User: What surface of this nitroreductase domain-containing protein does the 76-residue minibinder cover?

Target: MSNVMEVIKKRSSTRGYTSEPLTEEELNALIHAGLQAPTAANRQEIHFTVLNGDNPILAELEEEKNRLREITAPLHNFYYEAPTVIILSADSEFRWSALDAGIAVENMALAAEELGLGNLIIGCIYDAMRGEKKAYFSQALKFPEKYEYEIAIAFGHKAVLKEPHTYDADAQVTFL

Starting binder: SESEADFTTDEGFDRMYAKLLRRFQAIAPLVPEEDRARIQEAMEQAADPSLSKEEQRAALREFKSQVKNAEGDLEY

A model of the two together, with the target as the first chain:
């Protein structure tokens, strides 16, 4: 089991996956990592919709994303053929829902890295999920009542390797 | 229309190509290798004098679409 600081250092976004599915144990570990994330006032309000394997709703989301962005010659789908996509939703009227979703999704991303899996946090379907087809997608994805898309994440076995990003702490950190 | 003229006139075509080239160069190091190669192919076809003007315009539309796709997917 790796040191958590090493996992944080290694994690990067994977934009290419093999078709090999996650094992049930891998999938459960990722879901539990998301569920264990802290939430404001311990509301535990984040809902996880798991798309494990081929599901036509993913193609419908891709189509709507491309329509809204006027993409006519797509390079790939938004999840780079990852076998697993998990979509997080929450009550968008609660001030902290987006932050709580971000915390949960990053927990899942770190857990994926520890398991040797790739991950990709997905924001690009926001307009598709919250636009004119919001009611359709919310129902198809079985979101709780009044819940809206917050963020998604893809998981799978890496077909490509990517170096983690670098940063300039002097530019981004101020000590007082 | 003026929108169509942006792709059918030499000046409109050249302006769009230059904009897309700058945008592609800015993101190219971050784009997966397979995607980068496909974008580069469309880029090269749009500038290929051996192709017809209609073929070059089709390649430019493809180049534009692919650059927009790659930029959108680099949100995280």
């Amino acid at each position: 089991m790796s040191n958590v600081m090493e996992v944080i250092k290694k994690r990067s976004s994977t934009r290419g996956y093999t078709s090999e599915p996650l094992t049930e144990e891998e999938l459960n570990a990722l879901i539990h990592a998301g569920l264990q994330a802290p939430t404001a006032a311990n509301r535990q309000e984040i809902h996880f919709t798991v798309l494990n394997g081929d599901n036509p709703i993913l193609a419908e989301l891709e189509e709507e994303k491309n329509r809204l962005r006027e993409i006519t010659a797509p390079l790939h789908n938004f999840y780079y053929e990852a076998p697993t996509v998990i979509i997080l939703s929450a009550d968008s009227e609660f001030r902290w829902s987006a932050l709580d979703a971000g915390i949960a999704v990053e927990n899942m991303a770190l857990a994926a890295e520890e398991l040797g899996l790739g991950n990709l946090i997905i924001g690009c379907i926001y307009d598709a999920m919250r636009g004119e087809k919001k009611a359709y997608f919310s129902q198809a994805l079985k979101f709780p009542e009044k819940y809206e898309y917050e963020i998604a994440i893809a998981f799978g076995h890496k077909a490509v390797l990517k170096e983690p990003h670098t940063y300039d702490a002097d530019a981004q950190v101020t000590f007082l | 229309s003026e929108s169509e003229a942006d792709f059918t006139t030499d000046e409109g075509f050249d302006r769009m190509y230059a904009k897309l080239l700058r945008r592609f160069q800015a993101i190219a190091p971050l784009v997966p290798e397979e995607d980068r190669a496909r974008i580069q192919e469309a880029m090269e076809q749009a500038a290929d004098p051996s192709l017809s003007k209609e073929e070059q315009r089709a390649a430019l539309r493809e180049f534009k679409s692919q650059v927009k796709n790659a930029e959108g997917d680099l949100e995280y």

Expert: It covers mostly loops. Binder helices 3 and 4 lie against the target loop from I71 to H76, and the binder's C-terminal tail reaches target S13, I121, G123, C124 and I151. All structures and outcomes here are computed, not measured.

User: Each trial is compared with the parent, the best design so far. Should the binder mutation E75D go into affinity maturation?

Expert: No; it is predicted to undermine binding. In the tail, E75 forms a salt bridge with target R69, rests against target C124 and hydrogen-bonds to its backbone. Aspartate keeps the charge but is one carbon shorter, so it may not reach these partners. That is an inference, since the variant has no reliable pose.

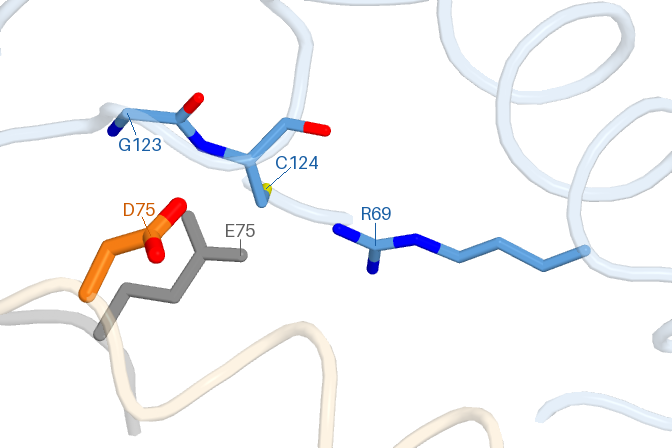
E75D near target R69, G123 and C124, with the old side chain gray, the new one orange and target residues blue. In every panel, a dashed line is a polar contact in that particular model; the discussion ignores those that don't recur across predictions.

User: Is G72A/D73Q/Y76S an upgrade or a downgrade?

Expert: A predicted downgrade. In the parent, G72 grazes target R69 and C124, D73 pairs with target K65 and hydrogen-bonds to target H76, and Y76 lies against target I121, G123 and I151. The variant cannot be placed with confidence, and this trial alone cannot divide the blame among its mutations.

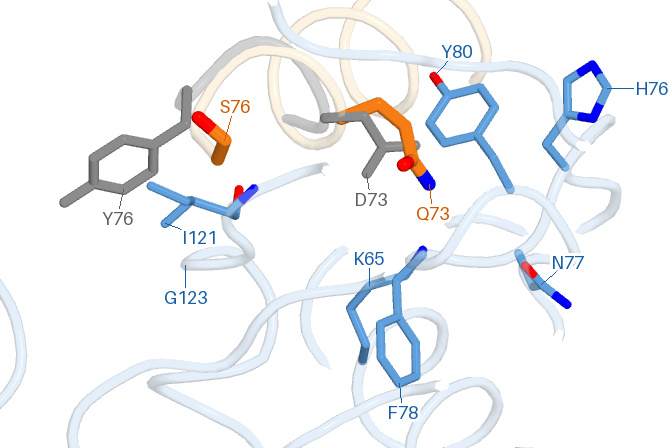
D73Q and Y76S with target K65, H76, Y80, I121 and G123.

User: Is Q66E a stronger binder than the parent, or a weaker one?

Expert: A weaker one, by prediction. Q66, on helix 4, sits against target A73 and L75. The variant's pose is uncertain, but a negative charge is plausibly costly beside those nonpolar side chains.

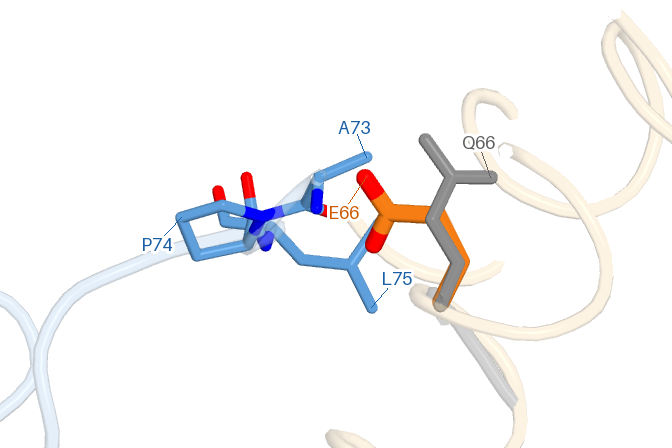
Q66E laid onto the parent's pose, beside target A73, P74 and L75.

User: Should Y76S be taken forward on its own?

Expert: No; it is expected to weaken binding even alone. No dependable pose emerges, but serine is probably too small and polar to replace a ring against target I121, G123 and I151.

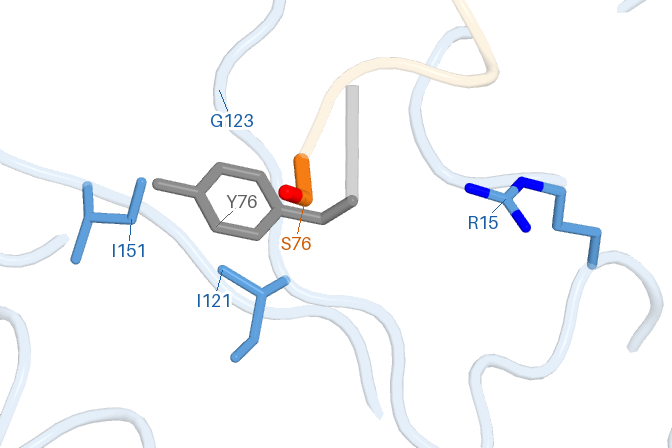
Y76S with target R15, I121, G123 and I151.

User: Is Y76F an upgrade or a downgrade?

Expert: Neither; it is a predicted sideways move, and the parent keeps Y76. Phenylalanine covers the same target patch, although the backbone hydrogen bond to target S13 disappears and binder D73 loses touch with target H76. The ring appears to matter more than its hydroxyl.

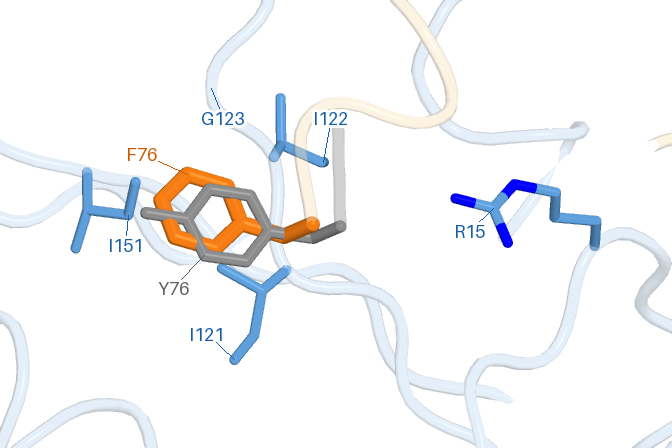
Y76F with target I121, I122, G123 and I151.

User: Does Y76R make a stronger binder or a weaker one?

Expert: A weaker one, as modelled. Arginine is large, but its flexible, charged side chain probably suits the target's isoleucines less well than an aromatic ring does. Its own contacts cannot be assigned reliably.

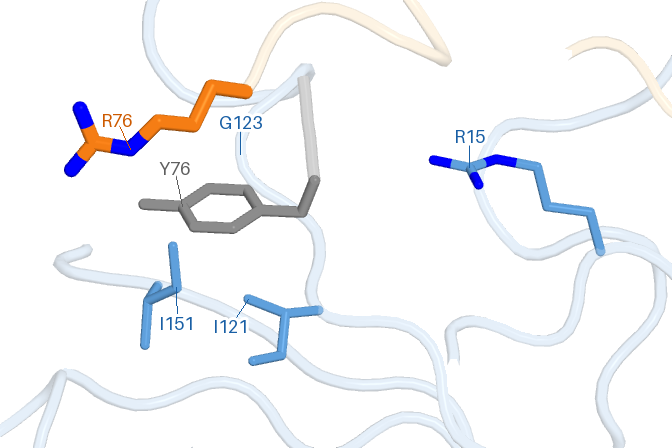
Y76R laid onto the parent's pose, near target R15, I121, G123 and I151.

User: Does N69Q belong in the maturation round?

Expert: Yes; it is predicted to boost binding and joins the parent. On helix 4, N69 touches target I71 and hydrogen-bonds to the backbone of target L75. Glutamine keeps both contacts, adds packing against target P74 and L75, and bonds to the backbone of target H76, presumably thanks to its extra reach. Elsewhere, binder Y76 gains target I122, while binder D73 loses its contacts with target K65 and Y80, and binder L74 leaves target R15.

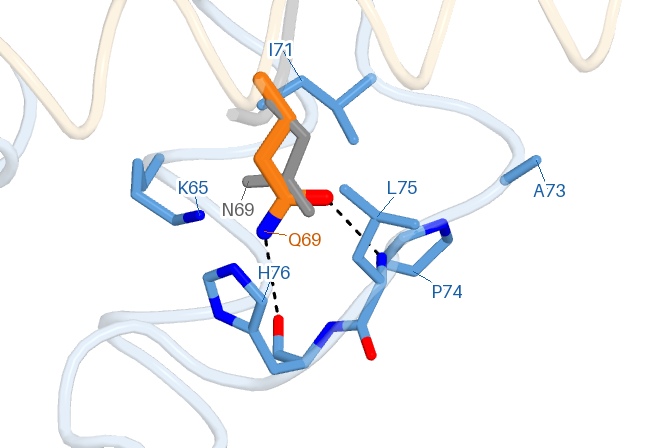
N69Q with target I71, P74, L75 and H76.

User: From that parent, is Q69S a step up or down?

Expert: A predicted step down, so Q69 stays. The variant has no trustworthy pose, but serine is likely too short to span the target loop as glutamine does.

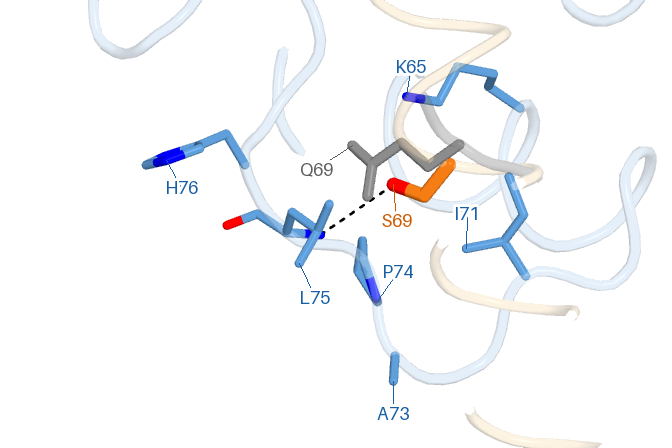
Q69S with target I71, P74, L75 and H76.

User: Which better describes K68F, stronger or weaker?

Expert: Stronger in the prediction, and it becomes the parent. K68, on helix 4, hydrogen-bonds to the backbone of target R69 and forms a salt bridge with target E70. Phenylalanine instead leans on E70, while binder K64 takes over the salt bridge. The design may therefore gain packing without giving up the charge pair.

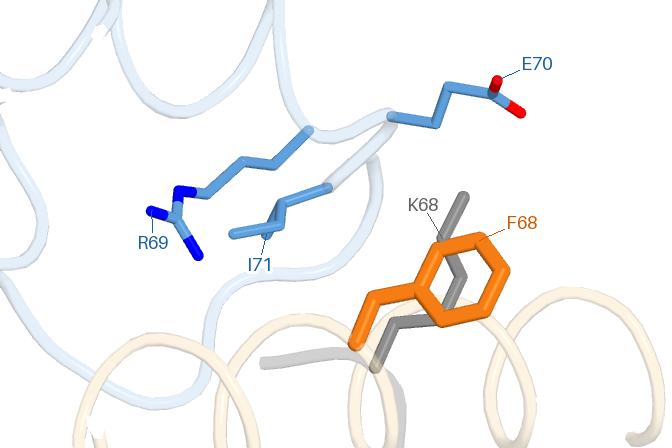
K68F with target R69, E70 and I71.

User: Should F68N go into the round?

Expert: Yes; computed binding improves, and N68 is carried forward. The ring's contact with target E70 gives way to hydrogen bonds with the backbone of target R69 and E70. A short amide seems well matched to this exposed main chain.

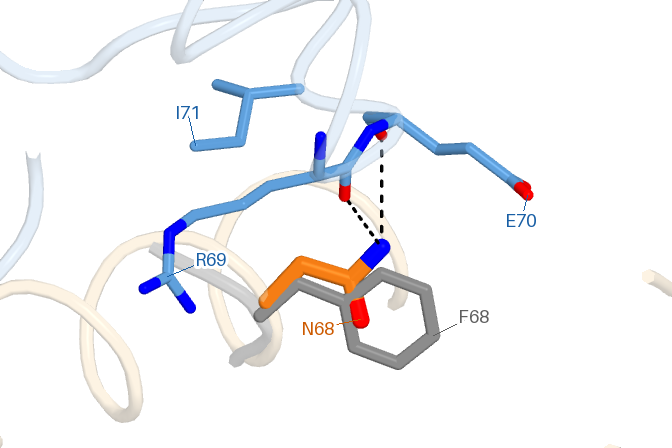
F68N with target R69, E70 and I71.

User: Is S1L an upgrade or a downgrade?

Expert: Neither; predicted binding is about the same, so S1 stays. Serine only brushes target E70, whereas leucine settles against it. A contact made from a probably mobile chain end may be worth little.

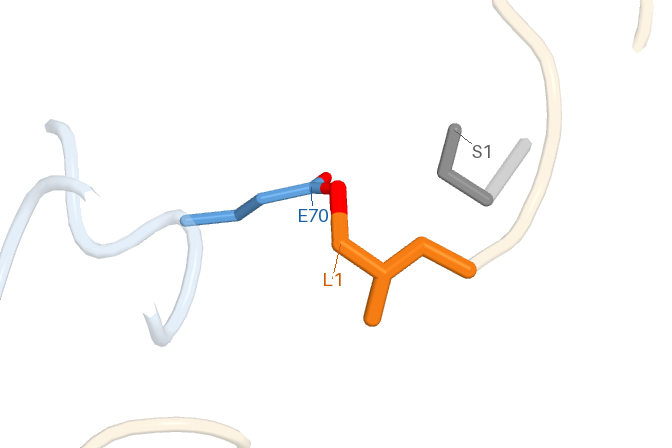
S1L beside target E70.

User: Is N68W stronger or weaker than the parent?

Expert: Far weaker, by prediction. Tryptophan gives up the hydrogen bonds to the backbone of target R69 and E70 and hardly meets R69. Binder K64 loses its salt bridge to target E70 and binder S65 leaves target I71, although binder E62 gains contact with target A73. Since phenylalanine is accommodated here, the trouble may be tryptophan's greater bulk.

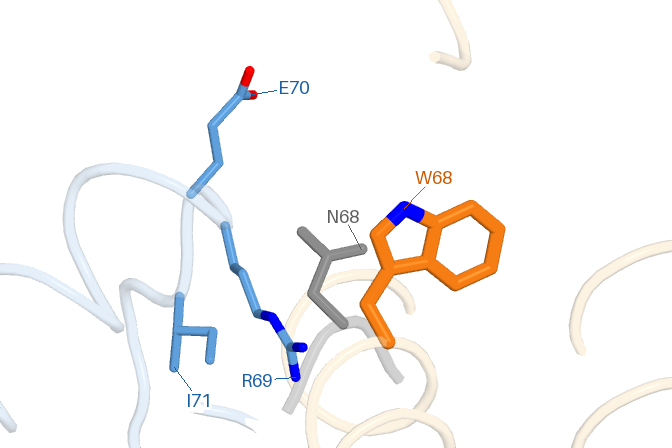
N68W with target R69, E70 and I71.

User: Should D73F be taken forward?

Expert: No; it is predicted to undermine binding severely. In this parent, D73 on helix 4 hydrogen-bonds to target H76 and Y80. Phenylalanine keeps the backbone bond to target R15 but trades the side-chain bonds for packing against target H76, N77, F78 and Y80. Binder Y76 gains a backbone bond to R15, yet binder R38, I39 and S65 lose contacts with target L75 or A73. The ring may disturb how the helices sit on the loop.

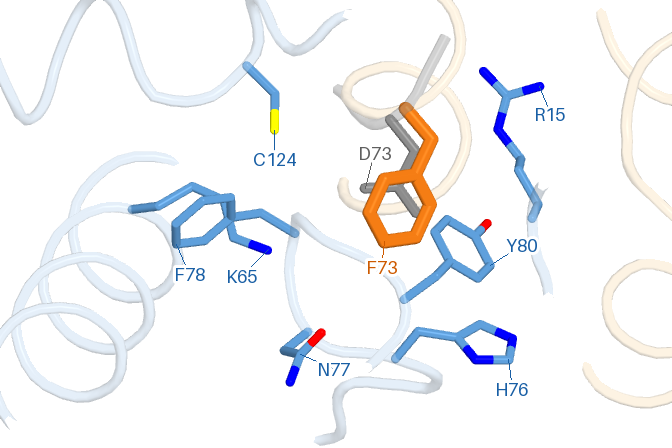
D73F with target R15, H76, N77, F78 and Y80.

User: Is K64R/Q66F/E75L an upgrade or a downgrade?

Expert: A predicted upgrade, and all three enter the parent. R64 keeps the salt bridge to target E70 and adds packing there. F66 covers target A73 and L75, where Q66 in the parent meets only L75. In the tail, binder L75 gives up glutamate's salt bridge with target R69 but nestles against target G123, with a hydrogen bond between their backbones. Binder Y76 also regains its backbone bond to target S13, while binder S65 loses target I71. Closer packing may explain the gain, but no single mutation can take the credit.

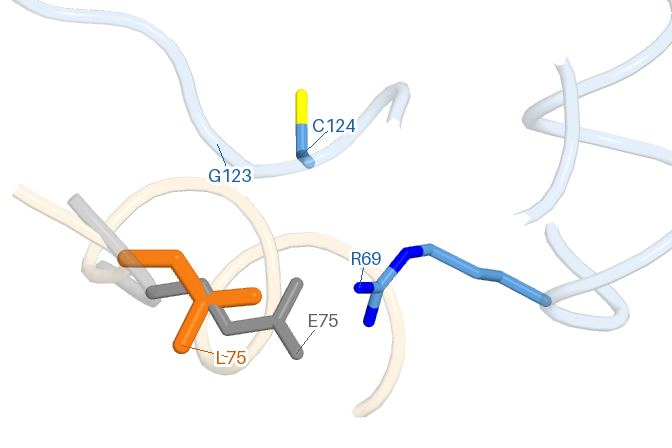
E75L with target R69, G123 and C124.

User: Does E62Q bind more strongly or more weakly?

Expert: Neither; it is expected to bind equivalently, and E62 stays. Both side chains merely skim target A73 from helix 4, so the charge probably matters little.

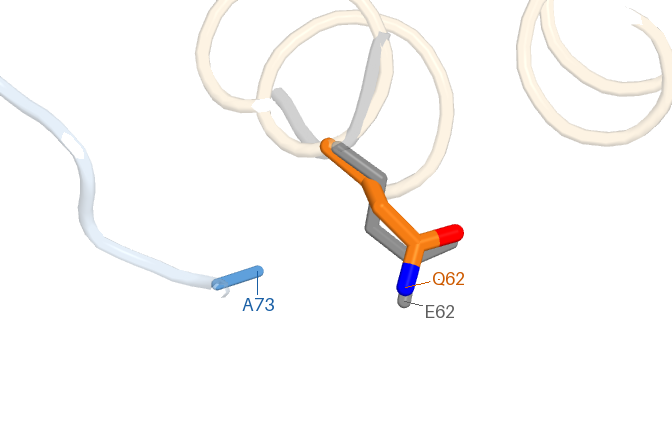
E62Q beside target A73.

User: Should D73A go into affinity maturation?

Expert: No; predicted binding falls sharply. Alanine retains the backbone bond to target R15 and contact with target Y80, but its side chain cannot hydrogen-bond to target H76 or Y80. Binder R38 and N68 also lose their bonds to the backbone of target L75 and E70, respectively. With both a small and a large nonpolar replacement faring badly, aspartate's polar contacts look important.

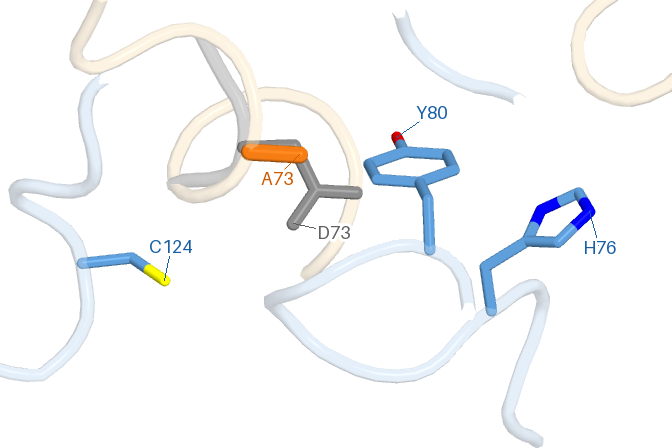
D73A with target H76, Y80 and C124.

User: Which design comes out best overall?

Expert: The one carrying K64R/Q66F/K68N/N69Q/E75L. It is predicted to bind far better than the start, and its interface is modelled with confidence.

Final binder: SESEADFTTDEGFDRMYAKLLRRFQAIAPLVPEEDRARIQEAMEQAADPSLSKEEQRAALREFRSFVNQAEGDLLY

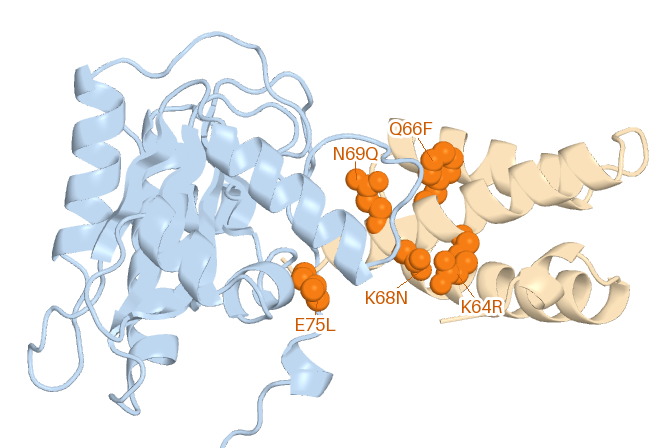
The final complex, with the target pale blue, the binder pale orange and the side chains that differ from the start as orange spheres.

User: What does this target want from a binder?

Expert: The predictions favor well-fitted polar side chains on helix 4: glutamine at 69 to reach the backbone of target L75 and H76, asparagine at 68 for the backbone of target R69 and E70, and aspartate at 73 for target H76 and Y80. At binder position 76 they favor an aromatic ring, tyrosine or phenylalanine, against target I121 and I151.

Binder R64, F66 and L75 are favored as a set, meeting target E70, the A73 and L75 patch, and G123, respectively. Binder D35, R38 and I39 also surround target L75, though no trial varies them, while the changes at binder positions 1 and 62 make little difference.

On the binder, the predictions argue against glutamate at 66, serine at 69, aspartate at 75, and serine or arginine at 76. They argue most strongly against tryptophan at 68 and against replacing D73 with alanine or phenylalanine.